# Editing a minibinder against glutathione S-transferase

The starting design was a 94-residue minibinder that rested two helices against a glutathione S-transferase from Gammaproteobacteria. All structures and binding effects described here were computed with a model, and none was measured.

Target sequence: MFKLYGFPVSNYYNMVKLTLLEKGFDFEEVITRPSQEEDFLNISPMGKIPCLEVKEGAISETNVIFDFLEELSSDFPLYPLDPFERAKVRELSKSIELYLELVVRQLYGVALFGAPADEALNAKVNEQLDKGVASLNRILIFSPFAAGEVMTYADFMLYYTVTLGNMATQKALGRDLCDDLPGLKAWLGVMDSNPLVQKVNAERDEALKEMMAK

Starting binder sequence: MSKEEREYEEFLKELRHNKGPAKNQIRYLPIIKALVKENGGDPEYKRLFEIAAKNLLKRVEKVKEKFGGKFGGNPELKKFLKENMEKLEKVKSS

Predicted starting complex, target first:
């Protein structure tokens, strides 16, 4: 029995949760917040979530967990088998993380958590986003999935990046990522219609509702 | 491990892998078709459905071409080809 450490509101947690569900792994969700306490650092060296515990021990870092789960099971593959095609999926997933997710998350304080407006930050993020969007438009396929004809880990990375990130860019910058990335809007419709995505999102929304009722 | 054992192992690994991607495509093909209807025949969803259906057909034909000669008698291969072509036809006609 796998143990997934984290909480349902976290985007990176939900990328791994969706992977476990799609591949049919049995797992327990262990509600855990990021922490610098020694007991947690022993299983997650940066104190971050998600963290996946298996019989052999614990693994942190979402992309590392993806690779591990793919090596454990060829059932419902989320990477192509060919080494070059696999590398292209990894390139896309990493590009989404570095050049979209890490860029748009800079807006979460202003857009989502009540930080004061920050015009210098917004200008910086707009510039970084221009470059990131241009780069991703060279790589994204949307036929019908991010990397091509089948759903991969790049779709999981993109989906949970943009569903929160587009909300932040719209609020802070007046910028709609669906305009920036041709094909994104229809692709969101496809991903939103996945029953397992719907399950993950329903549990996320319930957890968010409980958190906000405090 | 003999050369023949490695080749057979590689065949089974590739076949099981190719079953996985086709299973993915079969899951989402009716979903995309439903999106066409739910969005009033939106041209973008129509385009995605046509692409997705073509992609599944290509994958099934590629598996048949790659493995159908030498391994054509394999029950797992026969089942794969039959089930996926039947499912593709059903979704196209529904």
């Amino acid at each position: 029995m796998f143990k997934l450490y984290g909480f349902p509101v976290s985007n990176y947690y939900n990328m791994v949760k969706l992977t476990l569900l799609e591949k049919g792994f049995d797992f327990e969700e262990v509600i855990t917040r990021p922490s610098q306490e020694e007991d947690f650092l022993n299983i997650s060296p940066m104190g971050k979530i998600p963290c996946l515990e298996v019989k052999e021990g614990a693994i942190s870092e979402t992309n590392v967990i993806f690779d591990f789960l793919e090596e454990l099971s060829s059932d419902f593959p989320l990477y192509p088998l060919d080494p070059f095609e696999r590398a292209k999926v990894r390139e896309l997933s990493k590009s989404i993380e570095l050049y979209l997710e890490l860029v748009v998350r800079q807006l979460y304080g202003v857009a989502l958590f009540g930080a004061p407006a920050d015009e210098a930050l917004n200008a910086k993020v707009n510039e970084q986003l221009d470059k990131g969007v241009a780069s991703l438009n060279r790589i994204l396929i949307f036929s019908p999935f991010a990397a091509g004809e089948v759903m991969t880990y790049a779709d999981f990375m993109l989906y949970y990046t943009v569903t929160l990130g587009n909300m932040a860019t719209q609020k802070a910058l007046g910028r709609d990522l669906c305009d920036d990335l041709p094909g994104l809007k229809a692709w969101l419709g496809v991903m939103d219609s996945n029953p397992l995505v719907q399950k993950v999102n329903a549990e996320r929304d319930e957890a968010l509702k409980e958190m906000m009722a405090k | 491990m003999s050369k023949e054992e490695r080749e057979y192992e590689e065949f089974l690994k590739e076949l099981r892998h190719n079953k996985g991607p086709a299973k993915n495509q079969i899951r989402y093909l009716p979903i995309i078709k439903a999106l066409v209807k739910e969005n009033g025949g939106d041209p973008e969803y129509k385009r995605l459905f046509e692409i997705a259906a073509k992609n599944l057909l290509k994958r099934v034909e590629k598996v048949k071409e790659k493995f159908g000669g030498k391994f054509g008698g394999n029950p797992e291969l026969k089942k794969f080809l039959k089930e996926n072509m039947e499912k593709l036809e059903k979704v196209k006609s529904s």

On binder helix 1, H17, P21 and N24 lay along the target's F76–L81 loop, while R27 formed a salt bridge with target E22. Binder Y28, I32 and L35 covered a largely nonpolar patch that included target P144, F145, M151 and V190. Helix 2 ran from target A186 past P144 to E149, which paired with binder R59.

Each variant was compared with its parent, the best design up to that point.

## 1. A53S

Binder A53, on helix 2, had no steady contact with the target. Once A53S was made, the predicted interaction was strengthened, and the variant became the parent. Serine made no steady contact either, and binder H17 stopped packing on target P77, so the contacts did not explain the gain.

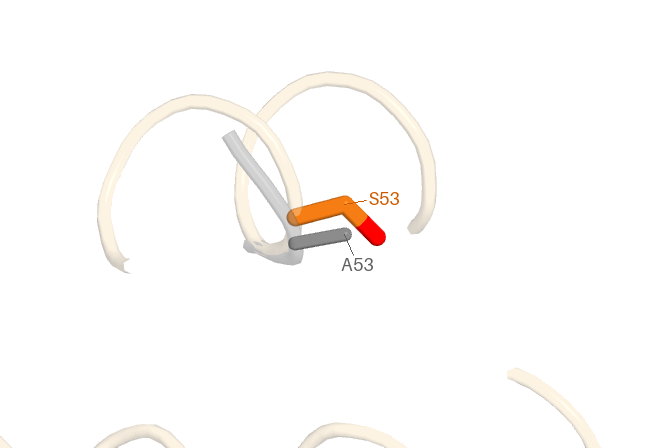
A53S, with no target residue near enough to draw; close-ups show the old side chain in gray, the new in orange and target residues in blue. Throughout, dashed lines are the polar contacts of just the one model drawn; the text counts only contacts that most of the models share.

## 2. L48M

Binder L48, on helix 2, packed against target P144 and A186. With L48M, predicted affinity fell sharply, and leucine stayed. Methionine kept both partners and also reached target W187. Its flexible, unbranched chain may have fitted this nonpolar site less snugly, despite the longer reach.

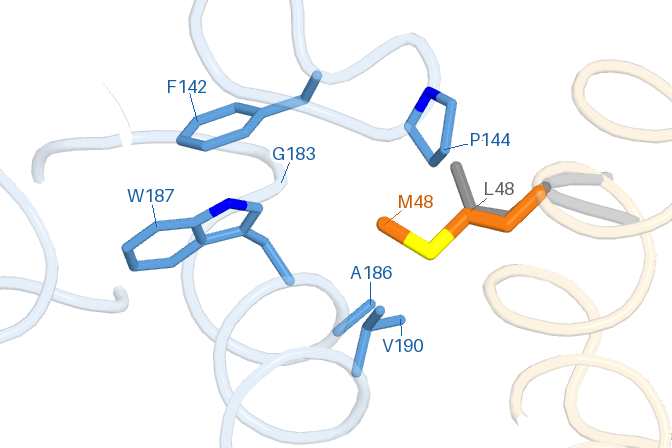
L48M with target F142, P144, G183, A186, W187 and V190.

## 3. R47T

Binder R47, on helix 2, had no lasting target contact. R47T was predicted to be unfavorable for binding and was dropped. Threonine also stayed clear of the target, but the pose shifted. Binder D42 gained a salt bridge with target K185, while binder N24 lost target F76 and its hydrogen bond to the M151 backbone. Threonine suits helices less well than arginine and may have altered how this one sat.

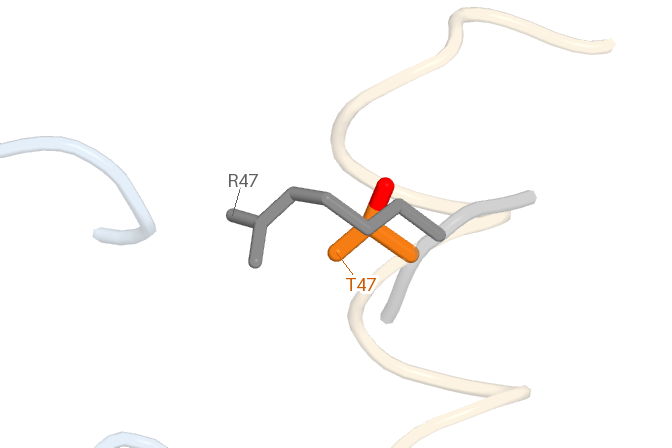
R47T, with the old binder overlaid on the new pose and no target residue close enough to draw.

## 4. L48F

This edit put an aromatic ring in place of the leucine that touched target P144 and A186. With L48F applied, modelled binding weakened, and the parent was kept. Phenylalanine added target W187 and V190 to those partners, but binder N24 lost target V150. The bulkier ring probably required adjustments that cost more than the extra packing repaid.

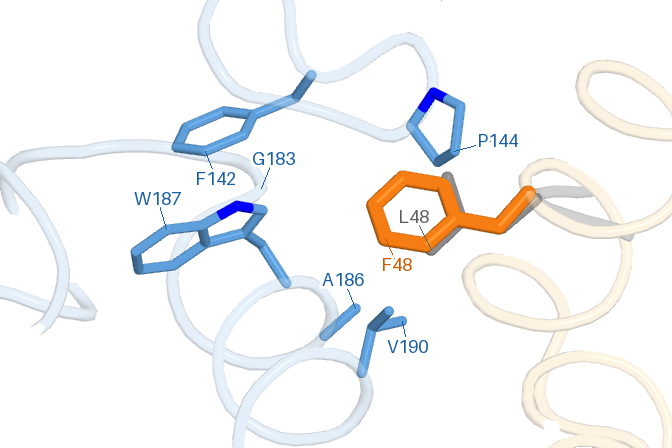
L48F with target F142, P144, G183, A186, W187 and V190.

## 5. Y45L

Binder Y45, on helix 2, rested on target A186. Once Y45L was made, the binder was predicted to grip far more loosely, so tyrosine remained. Leucine still packed on A186, leaving no obvious explanation in the contacts. Tyrosine's broad ring or its hydroxyl may have supplied something that leucine could not.

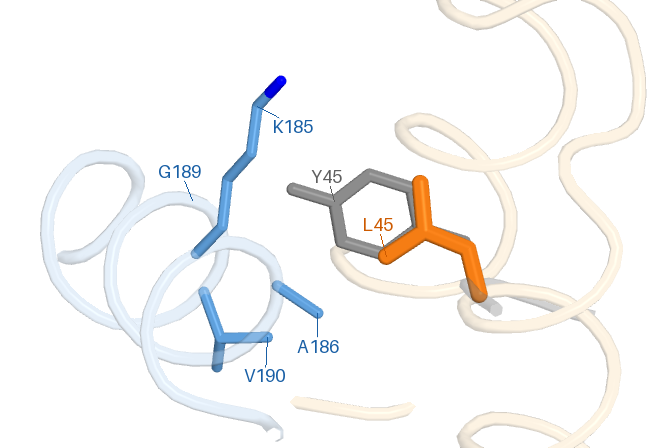
Y45L with target K185, A186, G189 and V190.

## 6. L48A

Here the leucine against target P144 and A186 was cut back to a methyl group. L48A shifted predicted binding strongly for the worse and was discarded. Alanine lost P144 and only grazed A186. The pose moved, breaking the salt bridge from binder R27 to target E22 and loosening binder N24's contacts, although new ones formed with target K185. Leucine's bulk probably helped seat the whole binder.

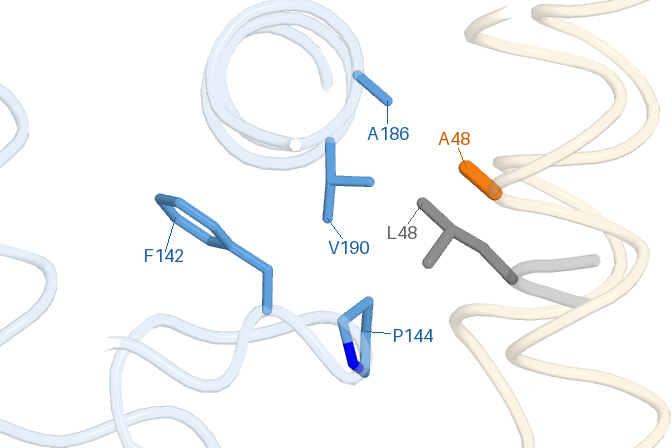
L48A with target F142, P144, A186 and V190.

## 7. L48Q

L48Q offered target P144 and A186 a polar side chain of roughly leucine's size. The computed interaction was severely undermined, and the parent stood. The variant could not be placed reliably, so its contacts could not be read. Burying an amide without good hydrogen-bond partners was a plausible cost.

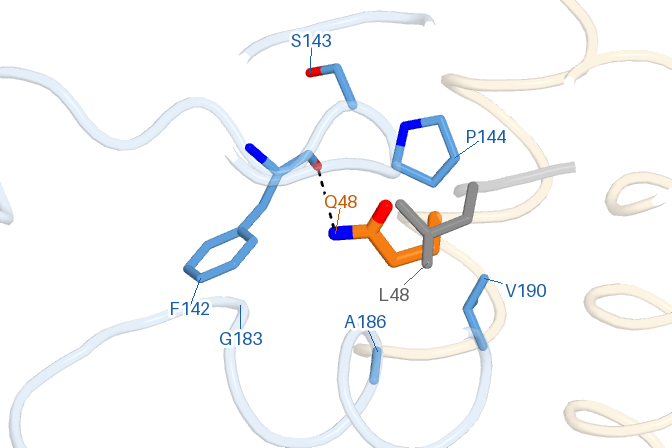
L48Q with target F142, S143, P144, G183, A186 and V190.

## 8. Y28W

In the parent, Y28 on binder helix 1 packed against target F145, M151 and N194 and hydrogen-bonded to N194. With Y28W, expected affinity decreased greatly, and the edit was set aside. Tryptophan kept the packing and added target V190, but lost the hydrogen bond. Elsewhere, binder H17 came off target L81, and binder R27 traded target F76 for a hydrogen bond to N194. The double ring may have been too large to let its neighbors settle.

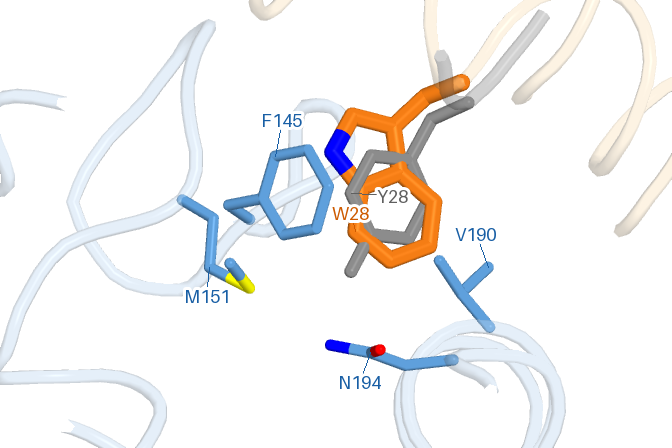
Y28W with target F145, M151, V190 and N194.

## 9. Y45K

This variant replaced the tyrosine lying on target A186 with a flexible, positively charged lysine. Y45K was predicted to be highly unfavorable and was not kept. No trustworthy pose emerged. Together with Y45L, this suggested that neither a smaller hydrophobe nor a long charged chain could stand in for tyrosine.

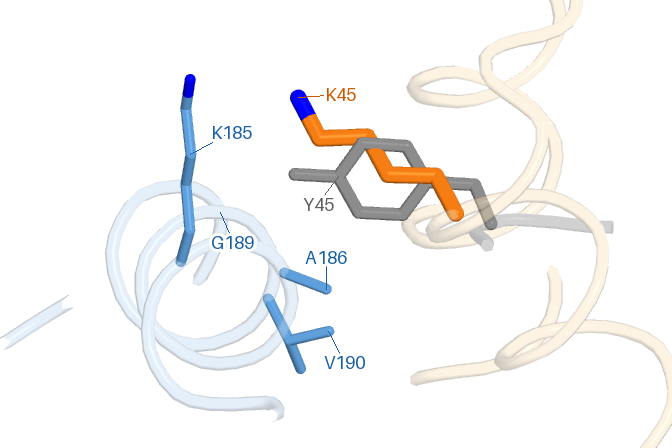
Y45K with target K185, A186, G189 and V190.

## 10. E14D

Binder E14, on helix 1, made no steady target contact. When E14D was applied, modelled binding weakened greatly, so glutamate stayed. Aspartate just brushed target L81, while binder H17 lost its packing on that residue. Aspartate has the same charge but favors helices less, and may have disturbed the turn leading to H17.

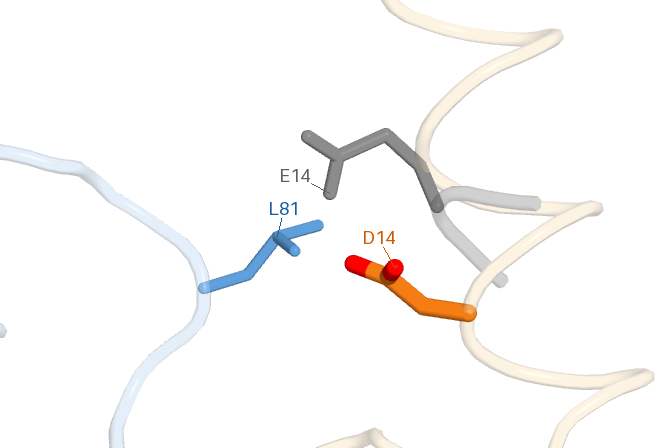
E14D with target L81.

## 11. A52S

Binder A52, on helix 2, lightly touched target P144. With A52S, the predicted grip was much looser than the parent's, and alanine was retained. Serine touched P144 just as lightly, but binder H17 lost its packing on target L81, and binder N24 lost target F76. A hydroxyl may have been poorly accommodated beside the nonpolar proline, though the local contact gave little clue.

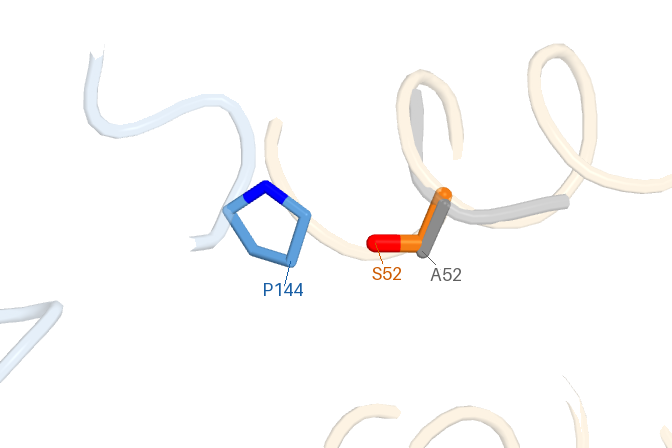
A52S with target P144.

## 12. Y28I

Y28I exchanged the ring against target F145, M151 and N194 for a shorter, branched side chain. In the model it shifted binding very unfavorably, and the parent was unchanged. The complex had no dependable pose. Isoleucine probably lacked the reach and flat face needed to cover this patch.

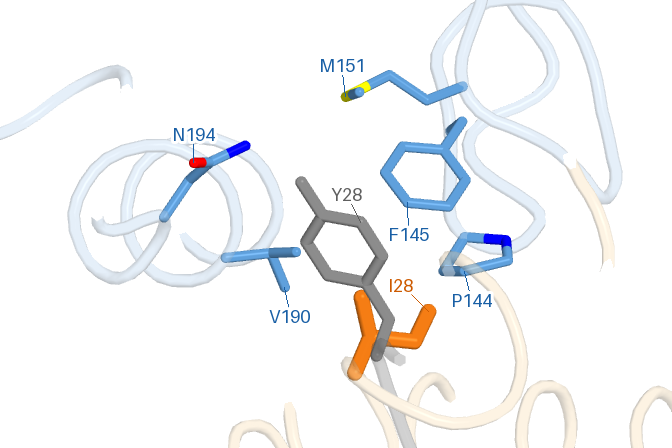
Y28I with target P144, F145, M151, V190 and N194.

## 13. Y28F

Y28F removed the hydroxyl from the tyrosine that packed on target F145 and M151 and hydrogen-bonded to N194. The predicted interaction was strengthened, and this variant, also carrying A53S, became the parent. Phenylalanine packed on target F145, M151, V190 and N194, while binder R27 left target F76 and hydrogen-bonded to N194.

Tryptophan had made these same contacts with the opposite outcome, so fit probably decided the matter. A single ring seemed to be the right size, and omitting the hydroxyl may have lowered the cost of burying it.

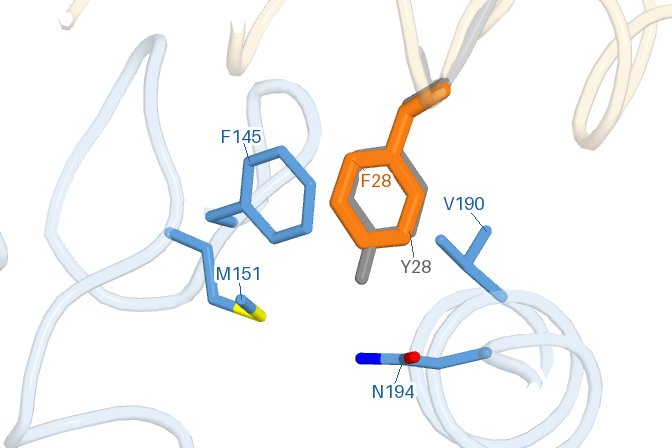
Y28F with target F145, M151, V190 and N194.

## 14. P21A

Binder P21, within helix 1, packed on target P77. With P21A, predicted affinity increased, and the edit joined the parent. Alanine only skimmed target P77 and V150, and binder R27 lost its hydrogen bond to target N194. However, binder H17 gained packing on target P77 and P80 and a hydrogen bond to the L81 backbone. Removing the rigid proline may have let the helix settle against this loop.

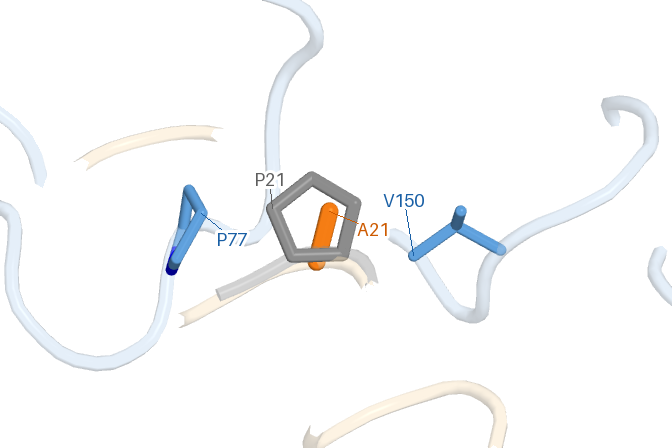
P21A with target P77 and V150.

## 15. K3E

Binder K3, near the start of helix 1, had no steady target partner. K3E was predicted to be about neutral for binding and was not carried forward. Glutamate found no partner either, which probably explained why reversing the charge mattered so little.

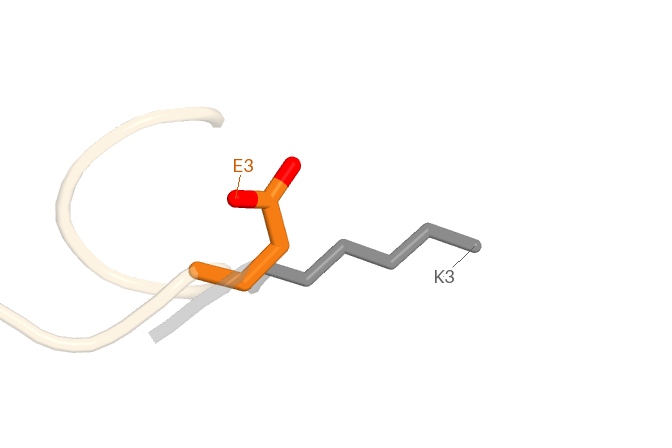
K3E, with no target residue near enough to draw.

## 16. E44Q

Binder E44, on helix 2, packed against target A186. When E44Q was applied, modelled binding persisted essentially unchanged, and the parent was kept. Glutamine packed in the same place, suggesting that this contact did not depend on the negative charge.

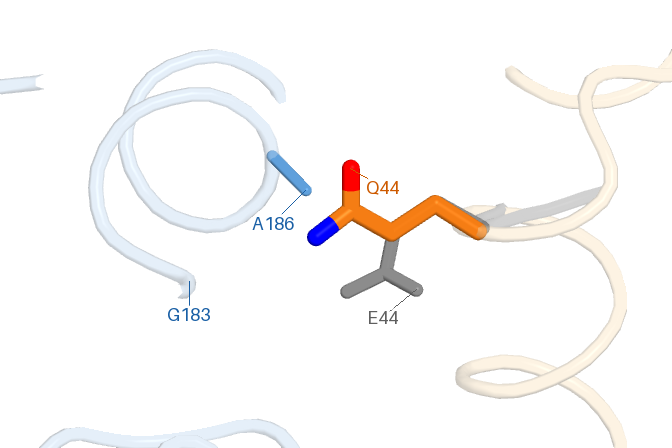
E44Q with target G183 and A186.

## 17. N24T

Binder N24, on helix 1, packed on target F76 and V150 and hydrogen-bonded to the M151 backbone. With N24T, the binder was expected to grip about as tightly as the parent, which stayed in place. Threonine gave up those contacts but packed on M151, and binder R27 regained its hydrogen bond to target N194. The gains may have offset the losses.

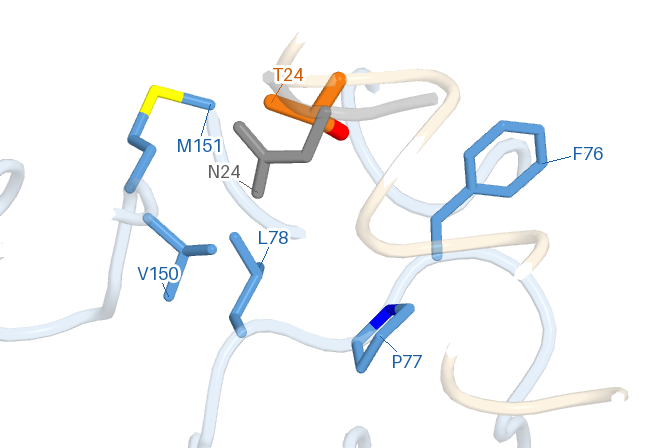
N24T with target F76, P77, L78, V150 and M151.

## 18. I31S

Binder I31, on helix 1, packed against target S193. I31S left predicted binding about where it was and was not adopted. Serine made only a glancing contact with S193, so hydrophobic bulk beside this polar residue seemed to contribute little.

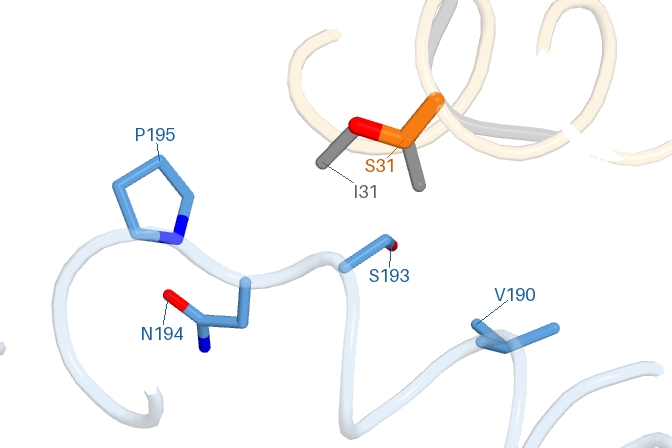
I31S with target V190, S193, N194 and P195.

## The best design

The best design carried P21A/Y28F/A53S. Its predicted binding was far better than that of the starting design, and its interface was modelled with confidence.

Final binder sequence: MSKEEREYEEFLKELRHNKGAAKNQIRFLPIIKALVKENGGDPEYKRLFEIASKNLLKRVEKVKEKFGGKFGGNPELKKFLKENMEKLEKVKSS

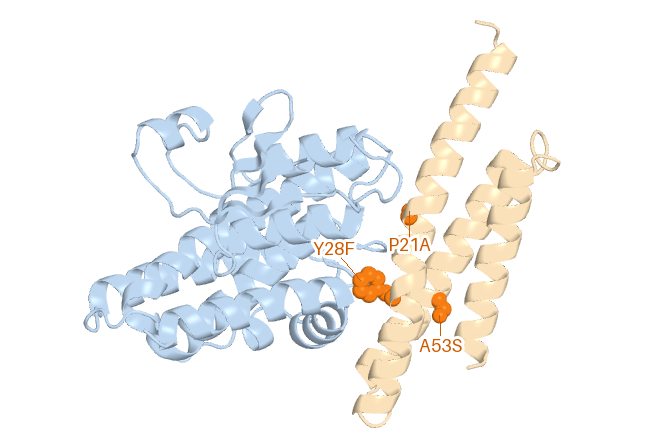
The final complex, with the target in pale blue, the binder in pale orange and side chains that differ from the start as orange spheres.

## What this target wants from a binder

The predictions favored well-fitted nonpolar side chains over simply adding contacts. Binder position 28 did best with phenylalanine against target F145, M151, V190 and N194. Position 48 favored leucine against target P144, with alanine beside it at 52. Position 45 favored tyrosine, which in the final model packed on target A186 and hydrogen-bonded to its backbone.

Alanine at binder position 21 and glutamate at 14 were preferred, possibly because they helped H17 meet the target's P77–L81 loop. Serine at 53 and arginine at 47 were also favored, though neither made steady target contact. Binder I32 and L35 on target V190, and the salt bridges from binder R27 and R59 to target E22 and E149, were part of the final interface but were never edited. Binder positions 3, 24, 31 and 44 each tolerated the one substitution tried.

The predictions argued most strongly against tryptophan or isoleucine at binder position 28, against replacing L48 or Y45, and against the seemingly mild E14D and A52S.